How does an antibody grip a surface where aromatic rings and charged side chains lie close together? The rings favor shelter from water, while the charges need water or a partner. Our target, a DUF1488 family protein from Gammaproteobacteria, offers both across its strands and helices. Every structure and binding effect here comes from a predictive model, not a laboratory measurement.

The target: MSVQTQCVMRKYDVVGTMFYAFNNHKHQELFSETISATSHDEAEDHYRELVAEQCEMRSLELDRIELKFVIDLDAAESGESWEKVFGVDEAAH

The starting antibody Fv: VH: EVQLVQSGAEVKKPGSSVKVSCKASGGTAKYYFISWVRQAPGQGLEWMGAIFPVVRTANYAQKFQGRVTITADESTSTAYMELSSLRSEDTAVYYCARDDIVSDALEYWGQGTLVTVSS VL: NFMLTQPHSVSESPGKTVTISCTRSSGSIDDYSIQWYQQRPGSAPTTVIYWDSKRASGVPDRFSGSIDSSSNSASLTISGLKTEDEADYYCQSFLINHLNIIFGGGTKLTVL

The predicted pose of the binder on its target:
Amino acid sequence: MSVQTQCVMRKYDVVGTMFYAFNNHKHQELFSETISATSHDEAEDHYRELVAEQCEMRSLELDRIELKFVIDLDAAESGESWEKVFGVDEAAH
Amino acid sequence: EVQLVQSGAEVKKPGSSVKVSCKASGGTAKYYFISWVRQAPGQGLEWMGAIFPVVRTANYAQKFQGRVTITADESTSTAYMELSSLRSEDTAVYYCARDDIVSDALEYWGQGTLVTVSS
Amino acid sequence: NFMLTQPHSVSESPGKTVTISCTRSSGSIDDYSIQWYQQRPGSAPTTVIYWDSKRASGVPDRFSGSIDSSSNSASLTISGLKTEDEADYYCQSFLINHLNIIFGGGTKLTVL
Repeated sequence: MSVQTQCVMRKYDVVGTMFYAFNNHKHQELFSETISATSHDEAEDHYRELVAEQCEMRSLELDRIELKFVIDLDAAESGESWEKVFGVDEAAH
Repeated sequence: EVQLVQSGAEVKKPGSSVKVSCKASGGTAKYYFISWVRQAPGQGLEWMGAIFPVVRTANYAQKFQGRVTITADESTSTAYMELSSLRSEDTAVYYCARDDIVSDALEYWGQGTLVTVSS
Repeated sequence: NFMLTQPHSVSESPGKTVTISCTRSSGSIDDYSIQWYQQRPGSAPTTVIYWDSKRASGVPDRFSGSIDSSSNSASLTISGLKTEDEADYYCQSFLINHLNIIFGGGTKLTVL
């Protein structure tokens, strides 16, 4: 019997802080999005694309993104482990 | 604003357990963590772990894994920290602190609970 | 290995400037924000600085925070030092995510 890997779309809340410059002043701004993705890593990638779009649209000079957390909302609702909800071991790189 | 009120001081014998409560009032944040931080006499702050009460998910510092259990009852807005197999080195003030994620800081702190472990 | 190293103590006279360092031993200081707390004897800590350099509400502008990427460290600077600034100061950051908090060892500031 073979085991197949399935790409299941899940909902993620991604919360982070954008550190940027605008008109020669430094700013910090909380940016949160609900993202459909197949993994914590994919959700983070989509989030970073959304931040890039924000910076381009608003003419912000992004310094860094400080990612606070990525919550697998489906895992949380199902009462799964801390590891699966936050993907902490996956983010331990 | 947010206030955190902890249960009273405790005197415990080695080998026993202690459970400290932290009741929150106020607060409008969608997401927040309740951290537990202890401080032995004359020593620094030591993070023990945190809970995400909305989904009842807890995480622990490696040093305390296996001895600490952090729980929450969202219906009463109360978090709990239980430390087992107590030793004299566990004598400390235990704080709960709330992180509303808007500042990366532990913005609100309980008054602290002194736990004394002595024979 | 995610240690934040602070000097054990610093001292300075009223009206002068003091700087308290916080050096990260592993990982980049730039990857996670640095918070600073003040703790007076018998009291819980209170936030002074968050997001590296932003002052918490009610904190005088003589308190400032900064990051030095080349030395992998953060600094809390207190200018115009007052006797009321005598306290313990802790830096705080995160491990490889925002779910695990680490504190520096703390610095006792004495105002002579």

Antibody residues are marked heavy or light, and numbering is sequential along each chain. Initially, heavy-chain loops meet target F69 and I71 in the strands and W82 and F86 in a helix, while target D13, R64 and K68 form salt bridges with the antibody.

Problem. Would ordering heavy Y31->M/heavy N59->M/light I96->L give us a better binder?

Solution. No, a roughly equivalent one is predicted, so we keep the start. Heavy M31 only grazes target D13 and I71, which tyrosine covered, and the hydrogen bond and neighboring salt bridge to D13 disappear. Heavy M59 touches target W82 without asparagine's hydrogen bond, and light L96 trades target A92 for H93. A new backbone hydrogen bond between heavy S103 and target K68 may offset the losses.

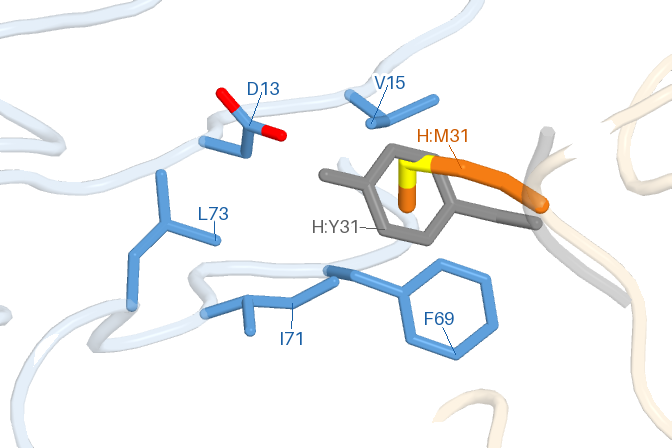
Heavy Y31->M beside target D13, V15 and I71, with the old side chain gray, the new one orange and target residues blue. The close-ups each come from a single predicted structure, whose polar contacts are dashed; the discussion ignores those that don't recur across predictions.

Problem. Heavy I101->T: good idea or bad idea for binding?

Solution. Good idea: predicted affinity rises, and we carry it forward. In CDR-H3, isoleucine rested on target F69, whereas threonine also meets K68. Heavy S103 gains a backbone hydrogen bond to target K68, and light S53 hydrogen-bonds to target Q28. A smaller, more polar residue plausibly suits the lysine's neighborhood.

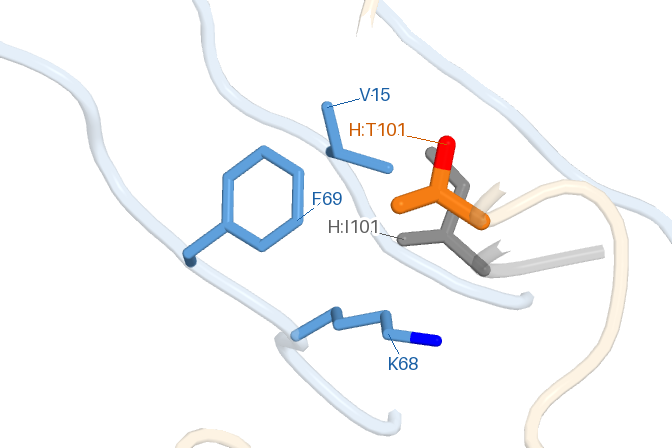
Heavy I101->T with target V15, K68 and F69.

Problem. Is heavy A50->R likely to make the binder stickier?

Solution. No, it is predicted to be less sticky. This CDR-H2 alanine just brushes target W82. With arginine, the antibody cannot be placed reliably, so we can only infer that a long, charged side chain fits poorly there.

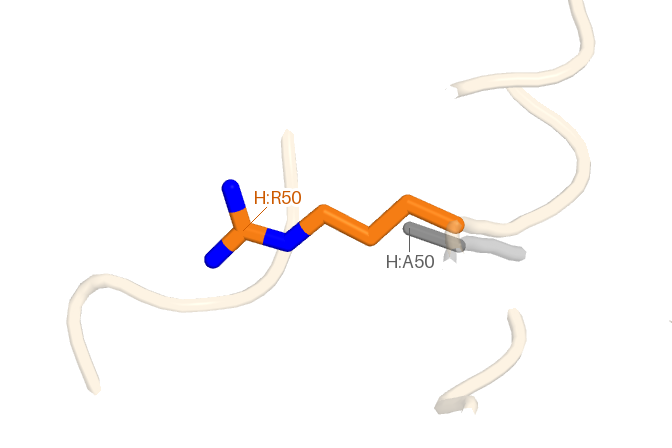
Heavy A50->R, with no target residue near enough to draw.

Problem. What is heavy F52->L/D99->T/S103->G likely to do to binding?

Solution. Diminish it, the model predicts. In CDR-H2, heavy L52 keeps target F86 but lets go of I71. In CDR-H3, heavy T99 forfeits aspartate's salt bridge to target K68, while heavy G103 preserves the backbone hydrogen bond to that lysine. The missing charge pair is a reasonable suspect, although this trial does not isolate it.

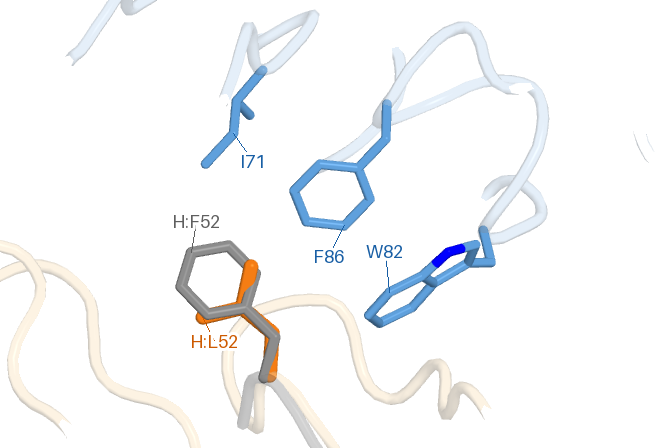
Heavy F52->L with target I71, W82 and F86.

Problem. Does heavy T101->D leave binding intact?

Solution. Yes, and predicted binding improves greatly, making this the best design so far. Threonine lay against target K68 and F69; aspartate only skims L30 and K68. But the antibody shifts: heavy Y31 reaches target V15, heavy F52 reaches target F69, and heavy D100 gains a backbone hydrogen bond to target K68. Heavy D104 loses its salt bridge to that lysine but escapes the like charge of target E66. The benefit may come from this reseating, helped by negative charge near the lysine.

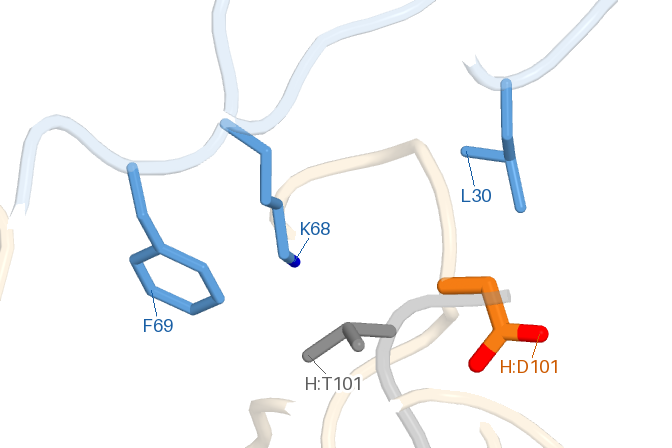
Heavy T101->D with target L30, K68 and F69.

Problem. Is heavy V102->P/light I96->L/light L99->V affinity-enhancing, affinity-reducing or neutral?

Solution. Strongly affinity-reducing, by prediction. Previously, heavy V102 lay against target T17 and L30, while in CDR-L3, light I96 met target A92 and light L99 met target W82 and F86. The variant has no trustworthy docking arrangement. Proline may distort CDR-H3, or the shorter valine may miss the rings, but we cannot assign blame.

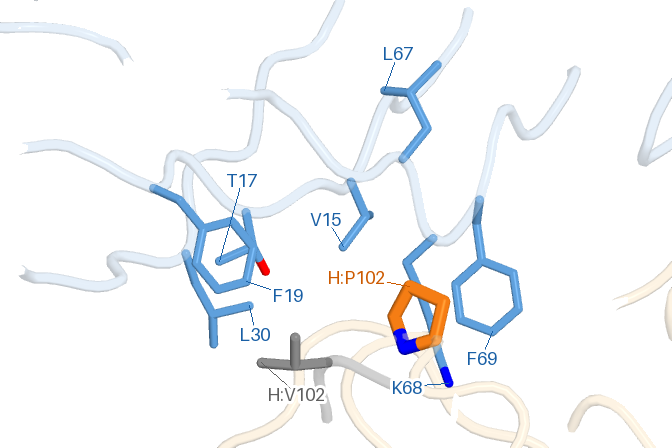
Heavy V102->P laid onto the earlier design's pose, near target T17, F19, L30 and K68.

Problem. Would heavy F52->L/A58->Y/N59->S give us a better binder than we have now?

Solution. Yes, a better one is predicted, and we keep these CDR-H2 substitutions together. Heavy L52 retains target F69 and F86, and heavy Y58, like alanine, hardly reaches target W82. Heavy S59 adds a hydrogen bond to the existing contact with that tryptophan. Framework residue heavy W47 now meets it too, and heavy T57 settles against target V85 and F86. A snugger fit around the helix seems likely, though no substitution earns individual credit.

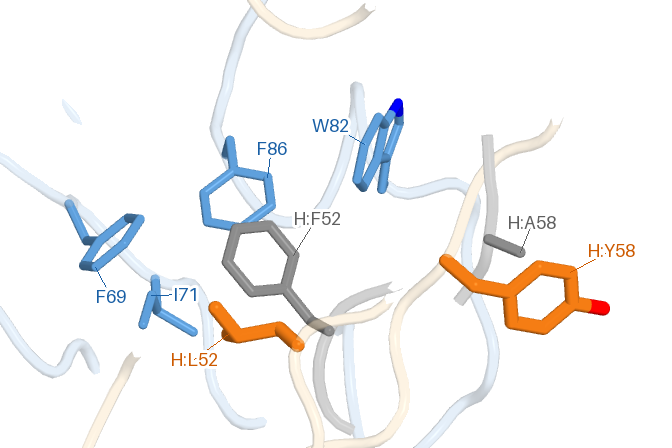
Heavy F52->L/A58->Y with target F69, I71, W82 and F86.

Problem. Is heavy S103->H a good or bad idea for binding?

Solution. A bad idea; computed binding drops sharply. Serine's backbone hydrogen bond to target K68 gives way to a glancing touch. The antibody moves, bringing light W51 onto target T17 and Q28 but taking heavy F33 off target W82 and F86. Since glycine kept that bond, histidine's bulk may be the difficulty.

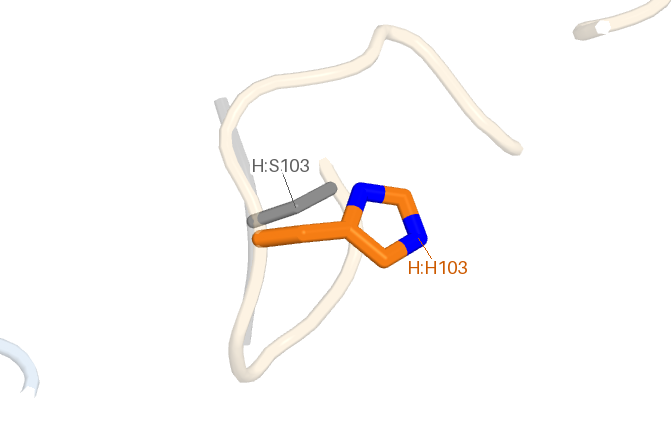
Heavy S103->H, with the old binder laid onto the new pose and no target residue near enough to draw.

Problem. Should we expect heavy V102->Q to make the binder stickier?

Solution. No, expect it to be far less sticky. Valine now sits against target T17 and F19, whereas glutamine merely brushes L30. In the shifted complex, heavy F33 and W47 leave target W82, and heavy D104 again approaches the like charge of target E66. This strand patch seems to prefer a compact, nonpolar partner.

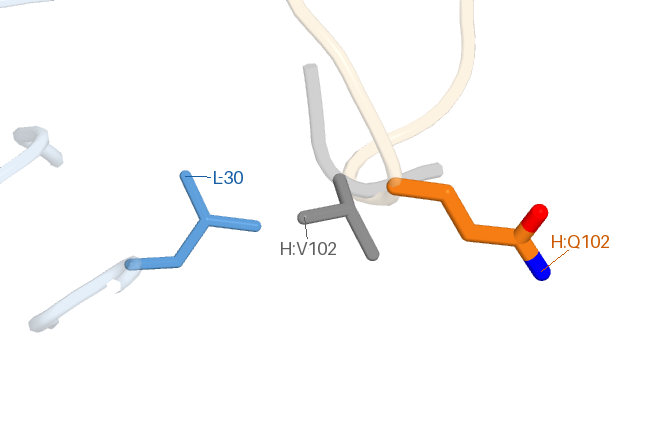
Heavy V102->Q near target L30, with the old binder laid onto the new pose.

Problem. What is heavy F33->M likely to do to binding?

Solution. It is predicted to diminish it greatly. This CDR-H1 phenylalanine spans target F69, W82 and F86, linking strand and helix. Methionine holds no lasting contact, and the antibody shifts, with light I96 and N97 moving onto target W82. A flexible chain apparently cannot replace a flat ring here.

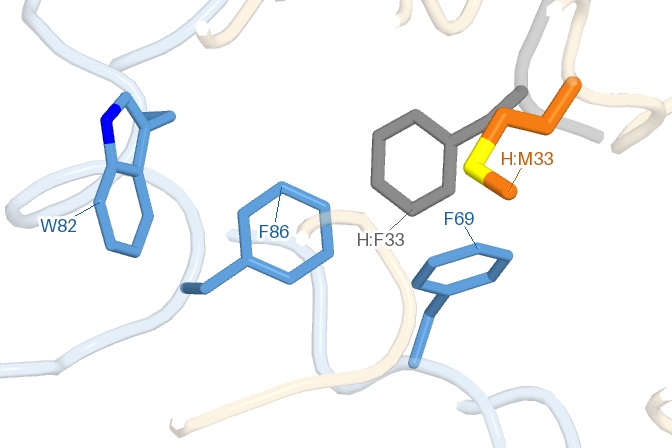
Heavy F33->M with target F69, W82 and F86.

Problem. Does binding survive heavy T57->P intact?

Solution. No, modelled binding is severely impaired. Proline touches target W82, V85 and F86 just as threonine did. The losses lie nearby: heavy W47 and A50 leave target W82, and heavy S59 loses its hydrogen bond to it. Proline restricts the backbone and lacks an amide hydrogen, so it may disturb how CDR-H2 presents those neighbors.

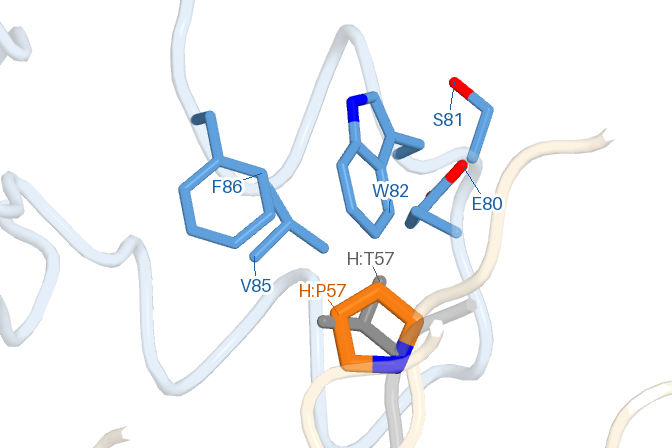
Heavy T57->P with target W82, V85 and F86.

Problem. How would you classify heavy Y31->L: affinity-enhancing, affinity-reducing or neutral?

Solution. Strongly affinity-reducing in the prediction. Tyrosine hydrogen-bonds to target D13 and lies against F69 and I71; with leucine, the complex is too uncertain to read. Methionine was tolerated here, but alongside other substitutions and before tyrosine had settled on target F69. The present arrangement may depend more on the ring and its hydroxyl.

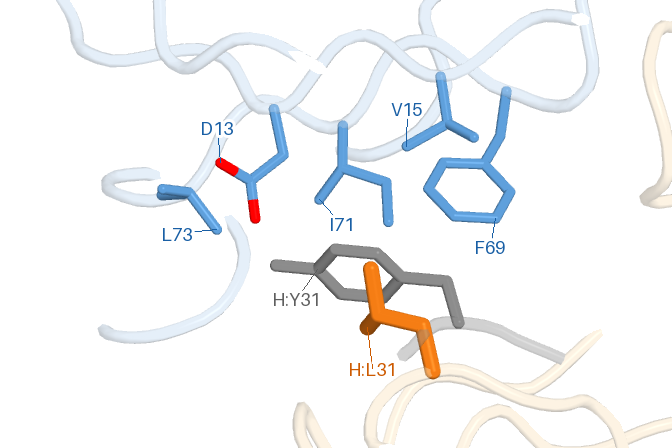
Heavy Y31->L with target D13, F69 and I71.

Problem. Would ordering heavy D100->N get us a better binder?

Solution. No, a worse one is predicted. The backbone hydrogen bond to target K68 survives, yet target W82 loses its packing with heavy W47 and light N100 and its hydrogen bond to heavy S59. Removing negative charge may weaken attraction to the lysine, but the local contacts do not explain those losses.

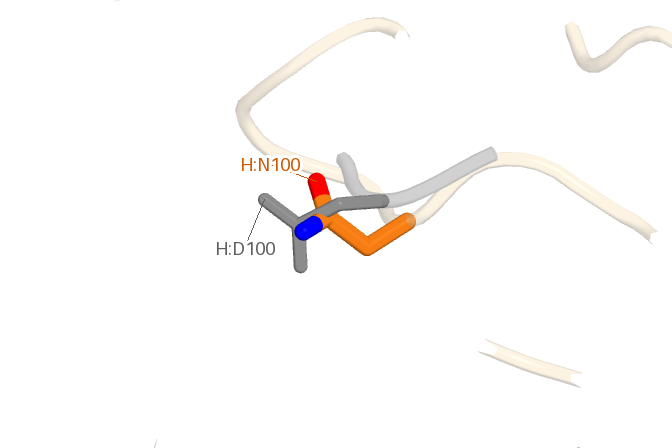
Heavy D100->N, with no target residue within drawing range.

Problem. Heavy S59->L: good idea or bad idea?

Solution. Bad idea; predicted binding drops. Leucine still touches target W82, but its side chain cannot hydrogen-bond. The antibody shifts, and heavy F33, W47 and A50 come away from that ring. Methionine also lacked the bond in an earlier, neutral combination, so branched bulk in a now tighter pocket may matter as well.

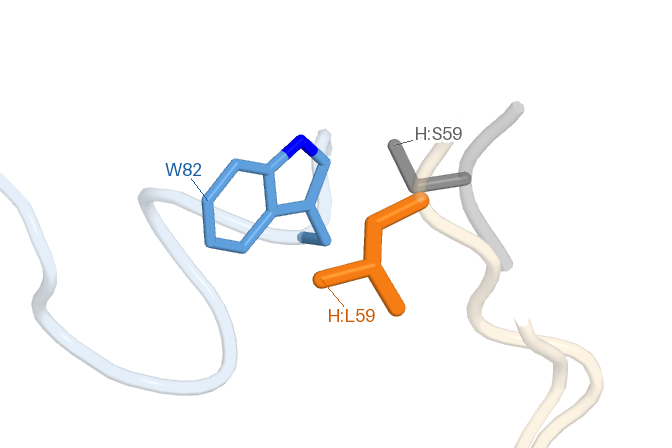
Heavy S59->L with target W82.

Problem. Is heavy F33->L likely to make the binder stickier?

Solution. No, far less sticky, according to the model. Leucine keeps none of phenylalanine's hold on target F69, W82 and F86. The antibody moves, heavy V102 leaves target T17, and heavy S59 loses its hydrogen bond to target W82. Together with the methionine trial, this suggests that hydrophobicity without the ring's shape is insufficient.

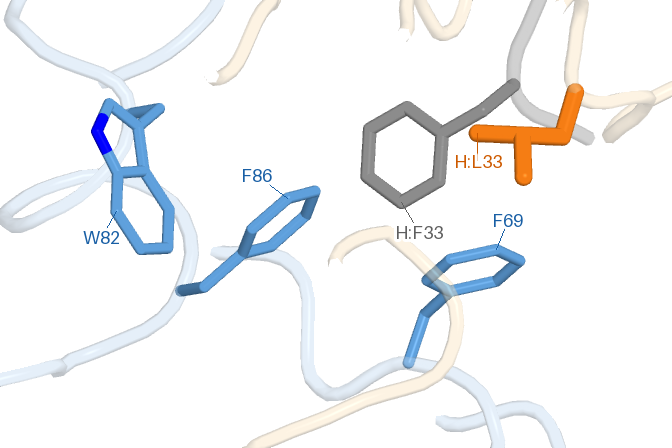
Heavy F33->L with target F69, W82 and F86.

The best design overall carries heavy F52->L/A58->Y/N59->S/I101->D. It is predicted to bind far better than the start, with a confidently modelled interface.

Its sequence: VH: EVQLVQSGAEVKKPGSSVKVSCKASGGTAKYYFISWVRQAPGQGLEWMGAILPVVRTYSYAQKFQGRVTITADESTSTAYMELSSLRSEDTAVYYCARDDDVSDALEYWGQGTLVTVSS VL: NFMLTQPHSVSESPGKTVTISCTRSSGSIDDYSIQWYQQRPGSAPTTVIYWDSKRASGVPDRFSGSIDSSSNSASLTISGLKTEDEADYYCQSFLINHLNIIFGGGTKLTVL

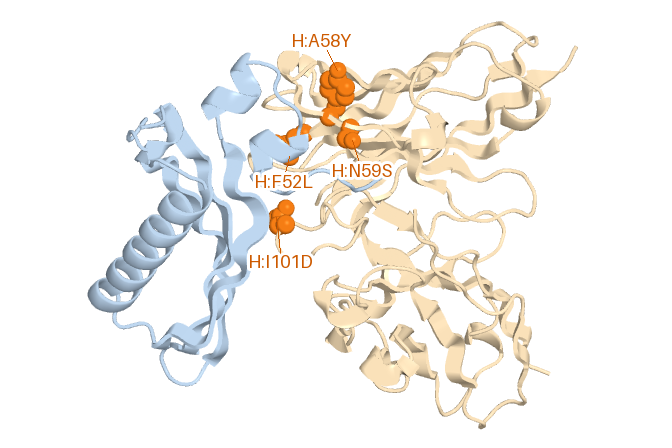
The whole final complex, with the target pale blue, the binder pale orange and side chains that differ from the start as orange spheres.

So what does this target want? Around target F69, W82 and F86, the predictions favor an aromatic ring at heavy 33, supported by nonpolar heavy W47, heavy L52 and light L99. They favor small residues beside the tryptophan, alanine at heavy 50 and a hydrogen-bonding serine at heavy 59, with threonine at heavy 57 against the helix.

Along the strands, they favor tyrosine at heavy 31 for target D13, F69 and I71, and compact valine at heavy 102 for target T17 and F19. Near target K68, they prefer aspartates at heavy 99 to 101 and a small residue at heavy 103 that preserves the backbone hydrogen bond.

They argue against arginine at heavy 50, proline at heavy 57, leucine at heavy 31 or 59, a long polar chain at heavy 102, bulk at heavy 103, and giving up either the ring at heavy 33 or the negative charge near target K68.